# Fitting a minibinder to an Agaricales ACB domain

A surface that mixes greasy and polar groups poses a chemical problem: a binder must cover the former without stranding the latter, deprived of water and hydrogen-bond partners. The site on this target, an ACB domain-containing protein from Agaricales, mixed leucines and aromatic rings with glutamines and lysines. All structures and changes in binding described here came from computation, not experiment.

Target sequence: MRPFSSREFYIPRQSSSAIMSEAKFNKAVEIIQSLPKDGPVKPSQEDQLFFYARYKQATIGDVNTTRPGMLDFTGKAKWDAWASVKGTSKEDAYKQYVERLIEILKAAGDEASKKHIEEIEAA

Starting binder, 63 residues: PDLGMSPEEVDELRDREIERAQRAIDDYEAGKLSEEDFRRIMARFTAIMPILLQALIWNHLFE

Backbone model:
């Protein structure tokens, strides 16, 4: 009679780092939503598209719409940014989003940004 | 950058410019608009839209 082996019934557990990355991602999104218009943190257009693309990749996945038409400059820019991250995992999108925001907050260096970095790290 | 416009005003301007450009394309293809007038309208459109782009992306970042 062959004894049961834990290897035969092993089901890989989902990584806890994916859960922790999501919490930090959610905090980062909240911080971006709360940024004052006239404050010292002013993400460039490139940064905005970077955040948009990872947000869509993390929440929806690979681009799943057709590219917008000729006259929709904003839609095309957003679609192209999202398409450029096709194949990026949800966890990597979370990490890239958070890392870019922390980089921008560190560059700004003001007290509010330092507090935001602490909030992300603690999430 | 501050355009002095509310998010709603930026959206309305984008919509008006897209409609005007689309109408020019339709009229040109139908022979109702000269090539010179068509090129002038499209040049204005391509000059305006990049100016609005940053505000439009920011205002709709999570859409």
């Amino acid at each position: 009679m062959r004894p049961f082996s834990s290897r035969e019934f092993y089901i890989p557990r989902q990584s806890s780092s994916a859960i922790m990355s999501e919490a930090k991602f959610n905090k980062a999104v909240e911080i971006i939503q709360s940024l004052p218009k006239d404050g010292p943190v002013k993400p460039s257009q490139e940064d905005q598209l970077f955040f948009y693309a990872r947000y869509k990749q993390a929440t929806i996945g690979d681009v799943n719409t057709t590219r917008p038409g000729m006259l929709d400059f904003t839609g095309k820019a957003k679609w192209d940014a999202w398409a450029s991250v096709k194949g990026t995992s949800k966890e990597d999108a979370y990490k890239q989003y958070v890392e870019r925001l922390i980089e921008i907050l560190k560059a700004a260096g003001d007290e509010a940004s330092k507090k935001h970095i602490e909030e992300i790290e603690a999430a | 950058p501050d355009l002095g416009m509310s998010p709603e005003e930026v959206d309305e301007l984008r919509d008006r410019e897209i409609e005007r450009a689309q109408r020019a394309i339709d009229d040109y293809e139908a022979g109702k608009l000269s090539e010179e007038d068509f090129r002038r309208i499209m040049a204005r459109f391509t000059a305006i839209m990049p100016i609005l782009l940053q505000a439009l992306i920011w205002n709709h970042l999570f859409e």

The binder's first helix lay against target loop residue L71. Its second helix ran past the target's F73, T74, Q45 and Q48, and its tail reached V29, Q33 and Y55. Each variant was compared with the parent sequence, meaning the best design up to that point.

## 1. Q54M

Q54M on the binder sent predicted binding sharply down relative to the parent sequence. Q54, in the second helix, had only grazed target P43, S44, Q45 and Q48. The methionine variant had no reliable pose, and such light contacts did not explain so large a loss.

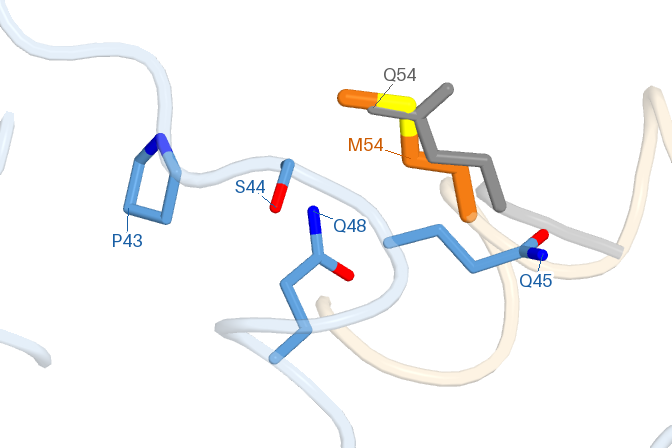
Q54M beside target P43, S44, Q45 and Q48, with the old side chain gray, the new one orange and target residues blue. Only one of the repeated predictions is pictured each time, with dashes for its possible hydrogen bonds; the text goes by what most predictions agree on, which may be fewer bonds.

## 2. I18Q

With I18Q, predicted affinity improved greatly. In the first helix, isoleucine had rested against target L71, whereas glutamine hydrogen-bonded to that residue's backbone. Loops often leave backbone groups available, and an amide probably satisfied one as a hydrocarbon could not. Binder Q54 also settled against target Q45. This variant became the parent sequence.

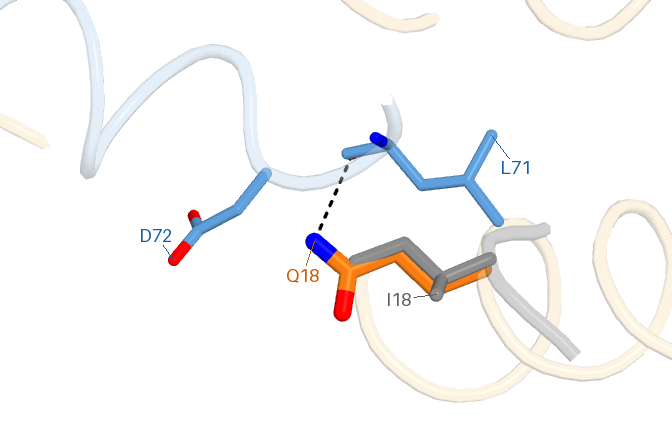
I18Q beside target L71 and D72.

## 3. A21M, A55Y and F62H

The A21M, A55Y and F62H variant was predicted to bind better. Binder M21 touched target L71, as alanine had, and binder position 55 still made no lasting contact. In the tail, histidine kept phenylalanine's contacts with target V29, Q33 and Y55 and added a hydrogen bond to Y97. Binder W58 also gained target L35. This comparison could not divide the credit, and all three mutations were carried forward.

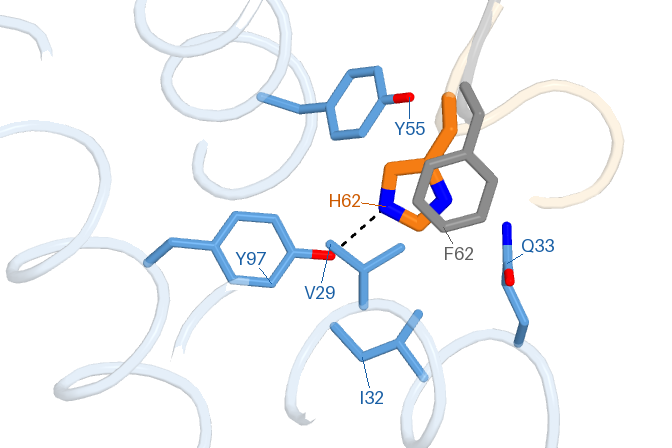
F62H among target V29, I32, Q33, Y55 and Y97.

## 4. M21L

Introducing M21L lowered predicted affinity. Both side chains touched target L71, but binder F45 lost its own contact with L71. Methionine's flexible, unbranched chain may have shared that space more easily than leucine did.

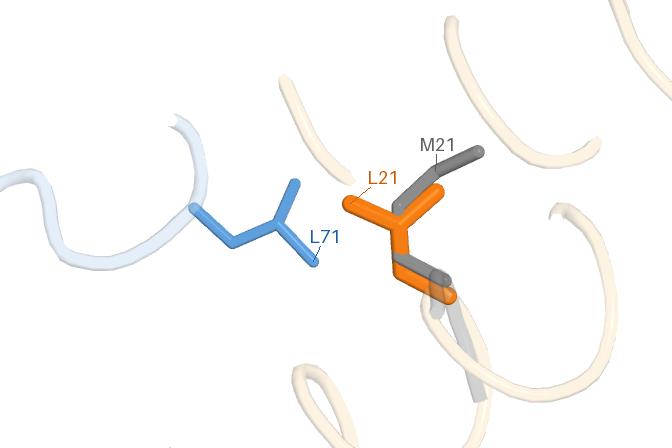
M21L against target L71.

## 5. V10I, Q54K and H62F

V10I, Q54K and H62F together brought predicted binding down. Binder position 10 stayed clear of the target, K54 only brushed target Q45 and Q48, and F62 kept its packing without the bond to target Y97. Either of the last two changes could have contributed.

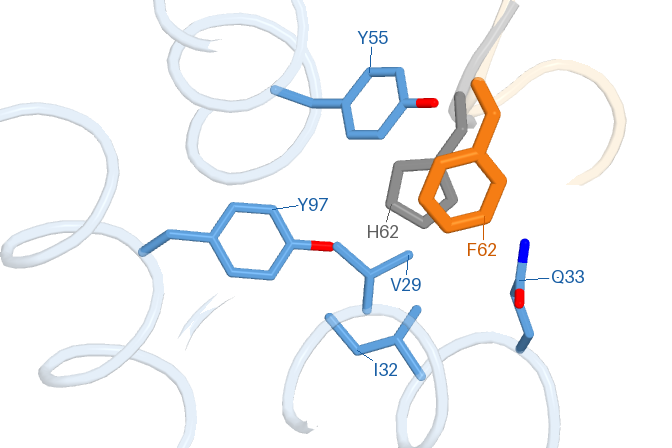
H62F among target V29, I32, Q33, Y55 and Y97.

## 6. M21Y, Q54L and H62M

With M21Y, Q54L and H62M, computed affinity worsened greatly. The parent sequence had used these positions to reach target L71, Q45 and Y97, among others. The variant could not be placed reliably, so no single mutation could be blamed.

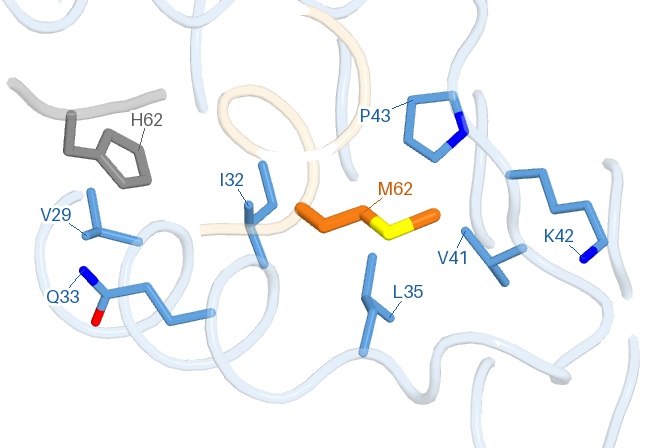
H62M, with the variant laid onto the earlier design's pose, near target V29, I32, Q33, L35 and P43.

## 7. H62F

Predicted binding of the H62F variant was severely impaired. Phenylalanine still met target V29, Q33 and Y55, but lacked the ring nitrogens needed to bond with Y97. This isolated reversal supported a real contribution from histidine in variant 3, probably through that bond. The contacts did not explain why variant 5, which also carried H62F, suffered less.

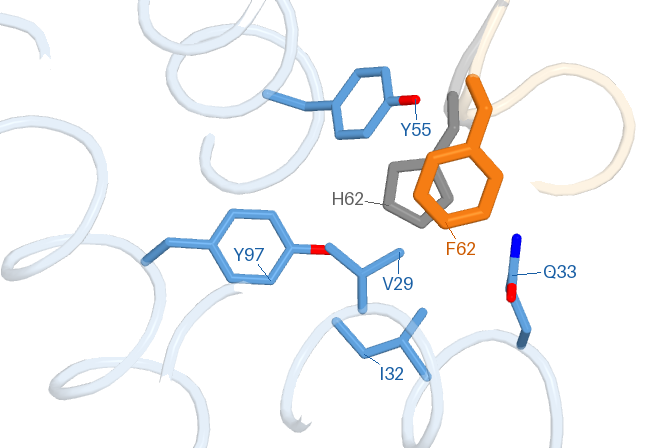
H62F beside target V29, I32, Q33, Y55 and Y97.

## 8. F45V, M49I and E63W

Introducing F45V, M49I and E63W sharply lowered predicted affinity. Binder F45 had bridged target L71 and F73, and the shorter valine reached neither. I49 retained F73, while W63 replaced glutamate's faint contacts with a backbone hydrogen bond to target K78.

Binder M21, L52 and L53 gained target F73, but I25, L56 and L61 lost L71, T74 and Y52, respectively. Removing the bridging ring plausibly drove this rearrangement, although it was never tested alone.

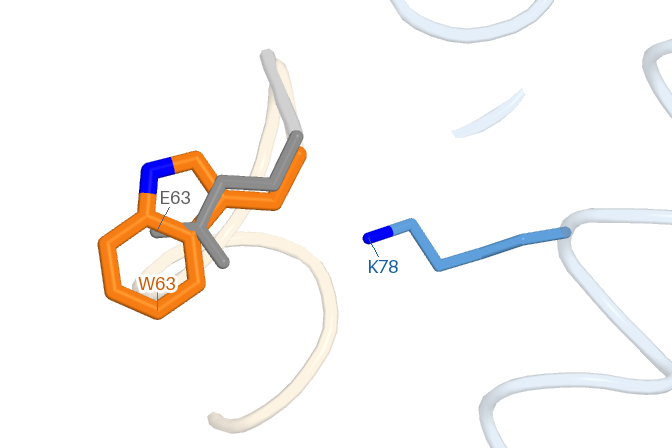
E63W near target K78.

## 9. L56F, H60Y and E63L

L56F, H60Y and E63L put predicted binding far below that of the parent sequence. Binder L56 had covered target T74, H60 had formed a backbone hydrogen bond with K78, and E63 had been peripheral. Larger rings might have crowded the site, but without a dependable pose the cause remained open.

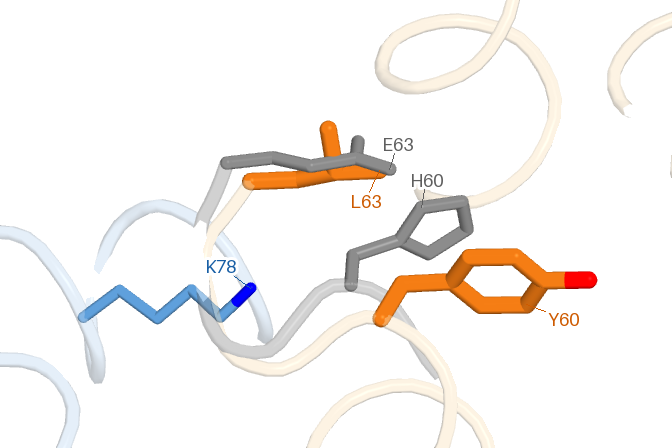
E63L and H60Y near target K78.

## 10. Q18Y, I57H and W58V

After Q18Y, I57H and W58V, expected affinity worsened drastically. These mutations replaced the glutamine bonded to target L71, the isoleucine against Q45, Q48 and L49, and the tryptophan spanning I32, L35, P43 and Q48. No credible pose emerged, and the three effects could not be separated.

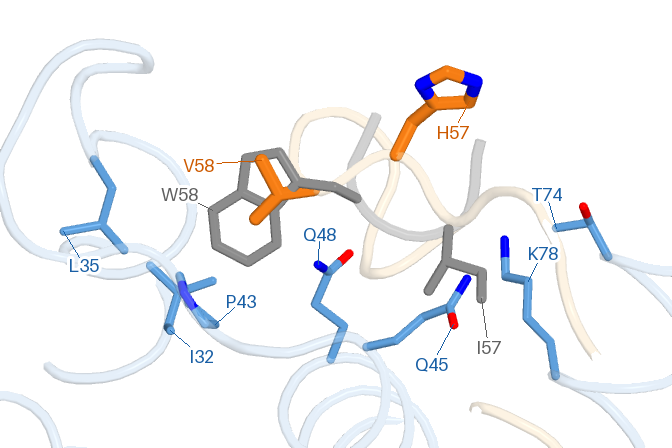
W58V and I57H near target I32, L35, P43, Q45, Q48, T74 and K78.

## 11. L56G

The L56G variant was predicted to bind far more weakly. Leucine had packed against target T74, which glycine scarcely reached. Binder F45 also lost target L71, although M21 gained F73 and L61 gained F51. Glycine likely cost both nonpolar contact and stability in the second helix.

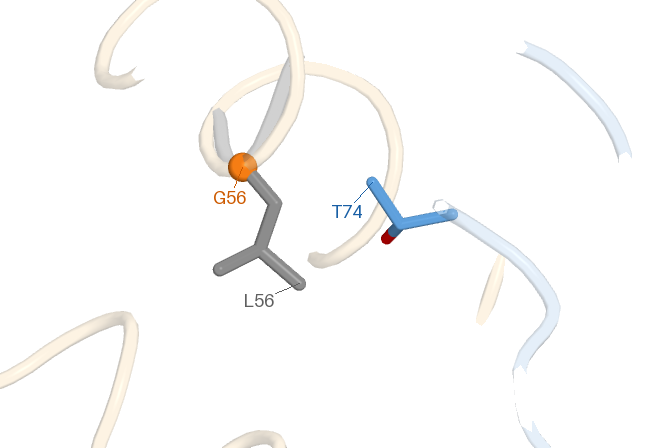
L56G beside target T74.

## 12. E63Q

Introducing E63Q left predicted affinity about the same. Both residues only skimmed target Y52, K56 and K78, suggesting that this side chain's charge mattered little despite the nearby lysines. Binder H62 lost target V29 at no evident cost. The mutation was not kept.

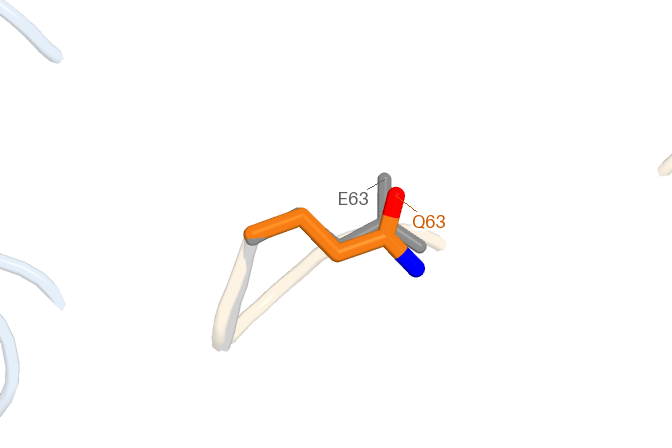
E63Q, with no target residue close enough to be drawn.

## 13. Q22V, Q54S and L61V

Q22V, Q54S and L61V left predicted binding roughly flat. Binder V22 drew back from target L71, while S54 replaced packing on Q45 with a hydrogen bond. V61 kept target Y52 and traded Q48 for F51, and binder W58 traded L35 for F51. Gains and losses may have cancelled, and the parent sequence stood.

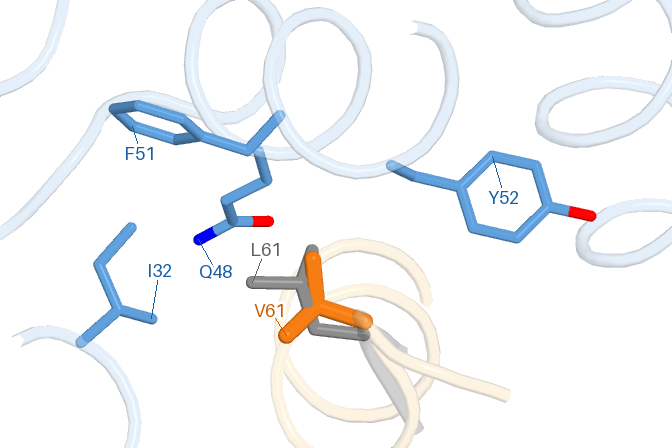
L61V among target I32, Q48, F51 and Y52.

## 14. Q54F

With Q54F, modelled affinity worsened. The ring touched target S44, Q45 and Q48, a broader patch than glutamine had, yet binder F45 lost target L71. A bulky nonpolar group on this polar patch may have displaced the helix.

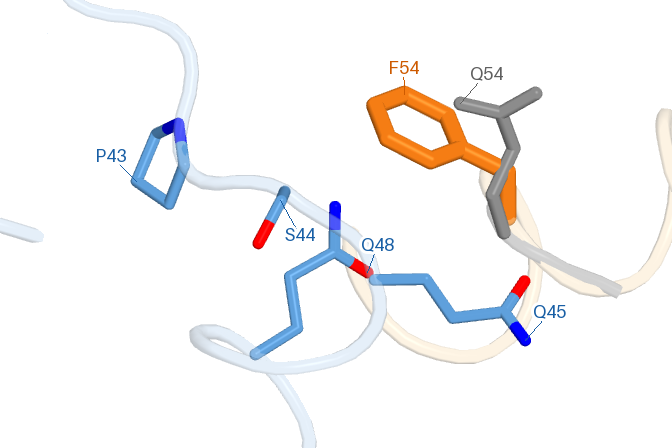
Q54F against target P43, S44, Q45 and Q48.

## 15. Q54P

Predicted binding of the Q54P variant was improved. Packing on target Q45 gave way to a backbone hydrogen bond with Q48. Proline has no backbone NH, so its carbonyl would have been the acceptor. Although proline often disrupts helices, its compact, rigid ring may have positioned that carbonyl well here. This variant became the parent sequence.

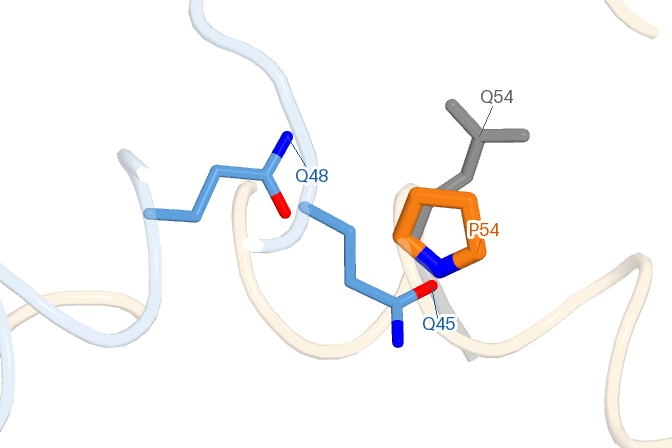
Q54P beside target Q45 and Q48.

## 16. L53M

Introducing L53M kept predicted affinity essentially level. Methionine retained target Q45 and T74 and exchanged A77 for F73, while binder H62 gained I32. The two similarly sized nonpolar residues appeared interchangeable, and leucine was retained.

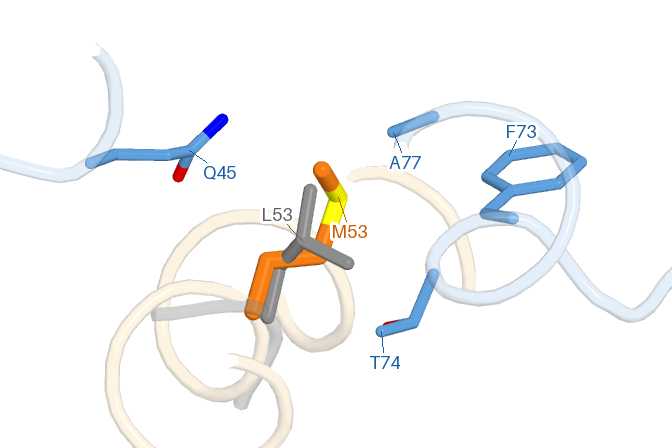
L53M among target Q45, F73, T74 and A77.

## The final design

The best design was variant 15, carrying I18Q, A21M, Q54P, A55Y and F62H. It was predicted to bind far better than the starting binder, with a confidently modelled interface that also included a salt bridge from binder D2 to target K37.

Final sequence: PDLGMSPEEVDELRDREQERMQRAIDDYEAGKLSEEDFRRIMARFTAIMPILLPYLIWNHLHE

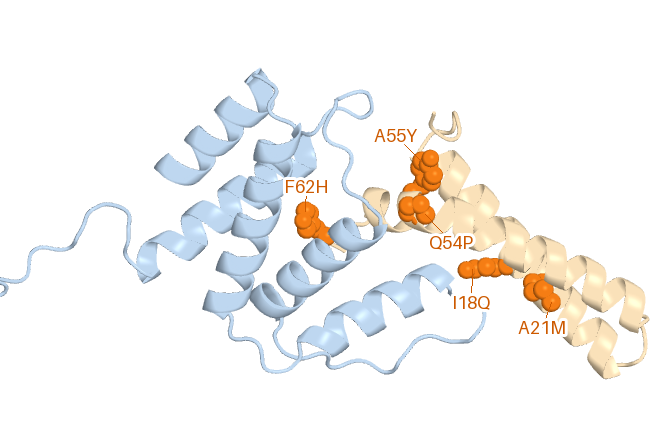
The final complex, with the target pale blue, the binder pale orange and side chains that differ from the start as orange spheres.

## What this target wants from a binder

The predictions favored nonpolar packing accompanied by well-placed hydrogen bonds. The clearest polar preferences were glutamine at binder position 18, for the backbone of target L71, and histidine at 62, for target Y97. Position 54 did best with compact proline bonding to target Q48, and fared poorly with methionine or phenylalanine.

For packing, the predictions favored methionine over leucine at binder position 21, leucine over glycine at 56, and either leucine or methionine at 53. Binder F45 on target L71 and F73, I57 on L49, and W58 on I32, L35 and P43 also appeared worth preserving, although they were only changed alongside other residues. The charge at binder position 63 seemed dispensable.

The predictions argued against trading those hydrogen-bonding side chains for nonpolar ones, adding greasy bulk beside target Q45 and Q48, or leaving target T74 uncovered.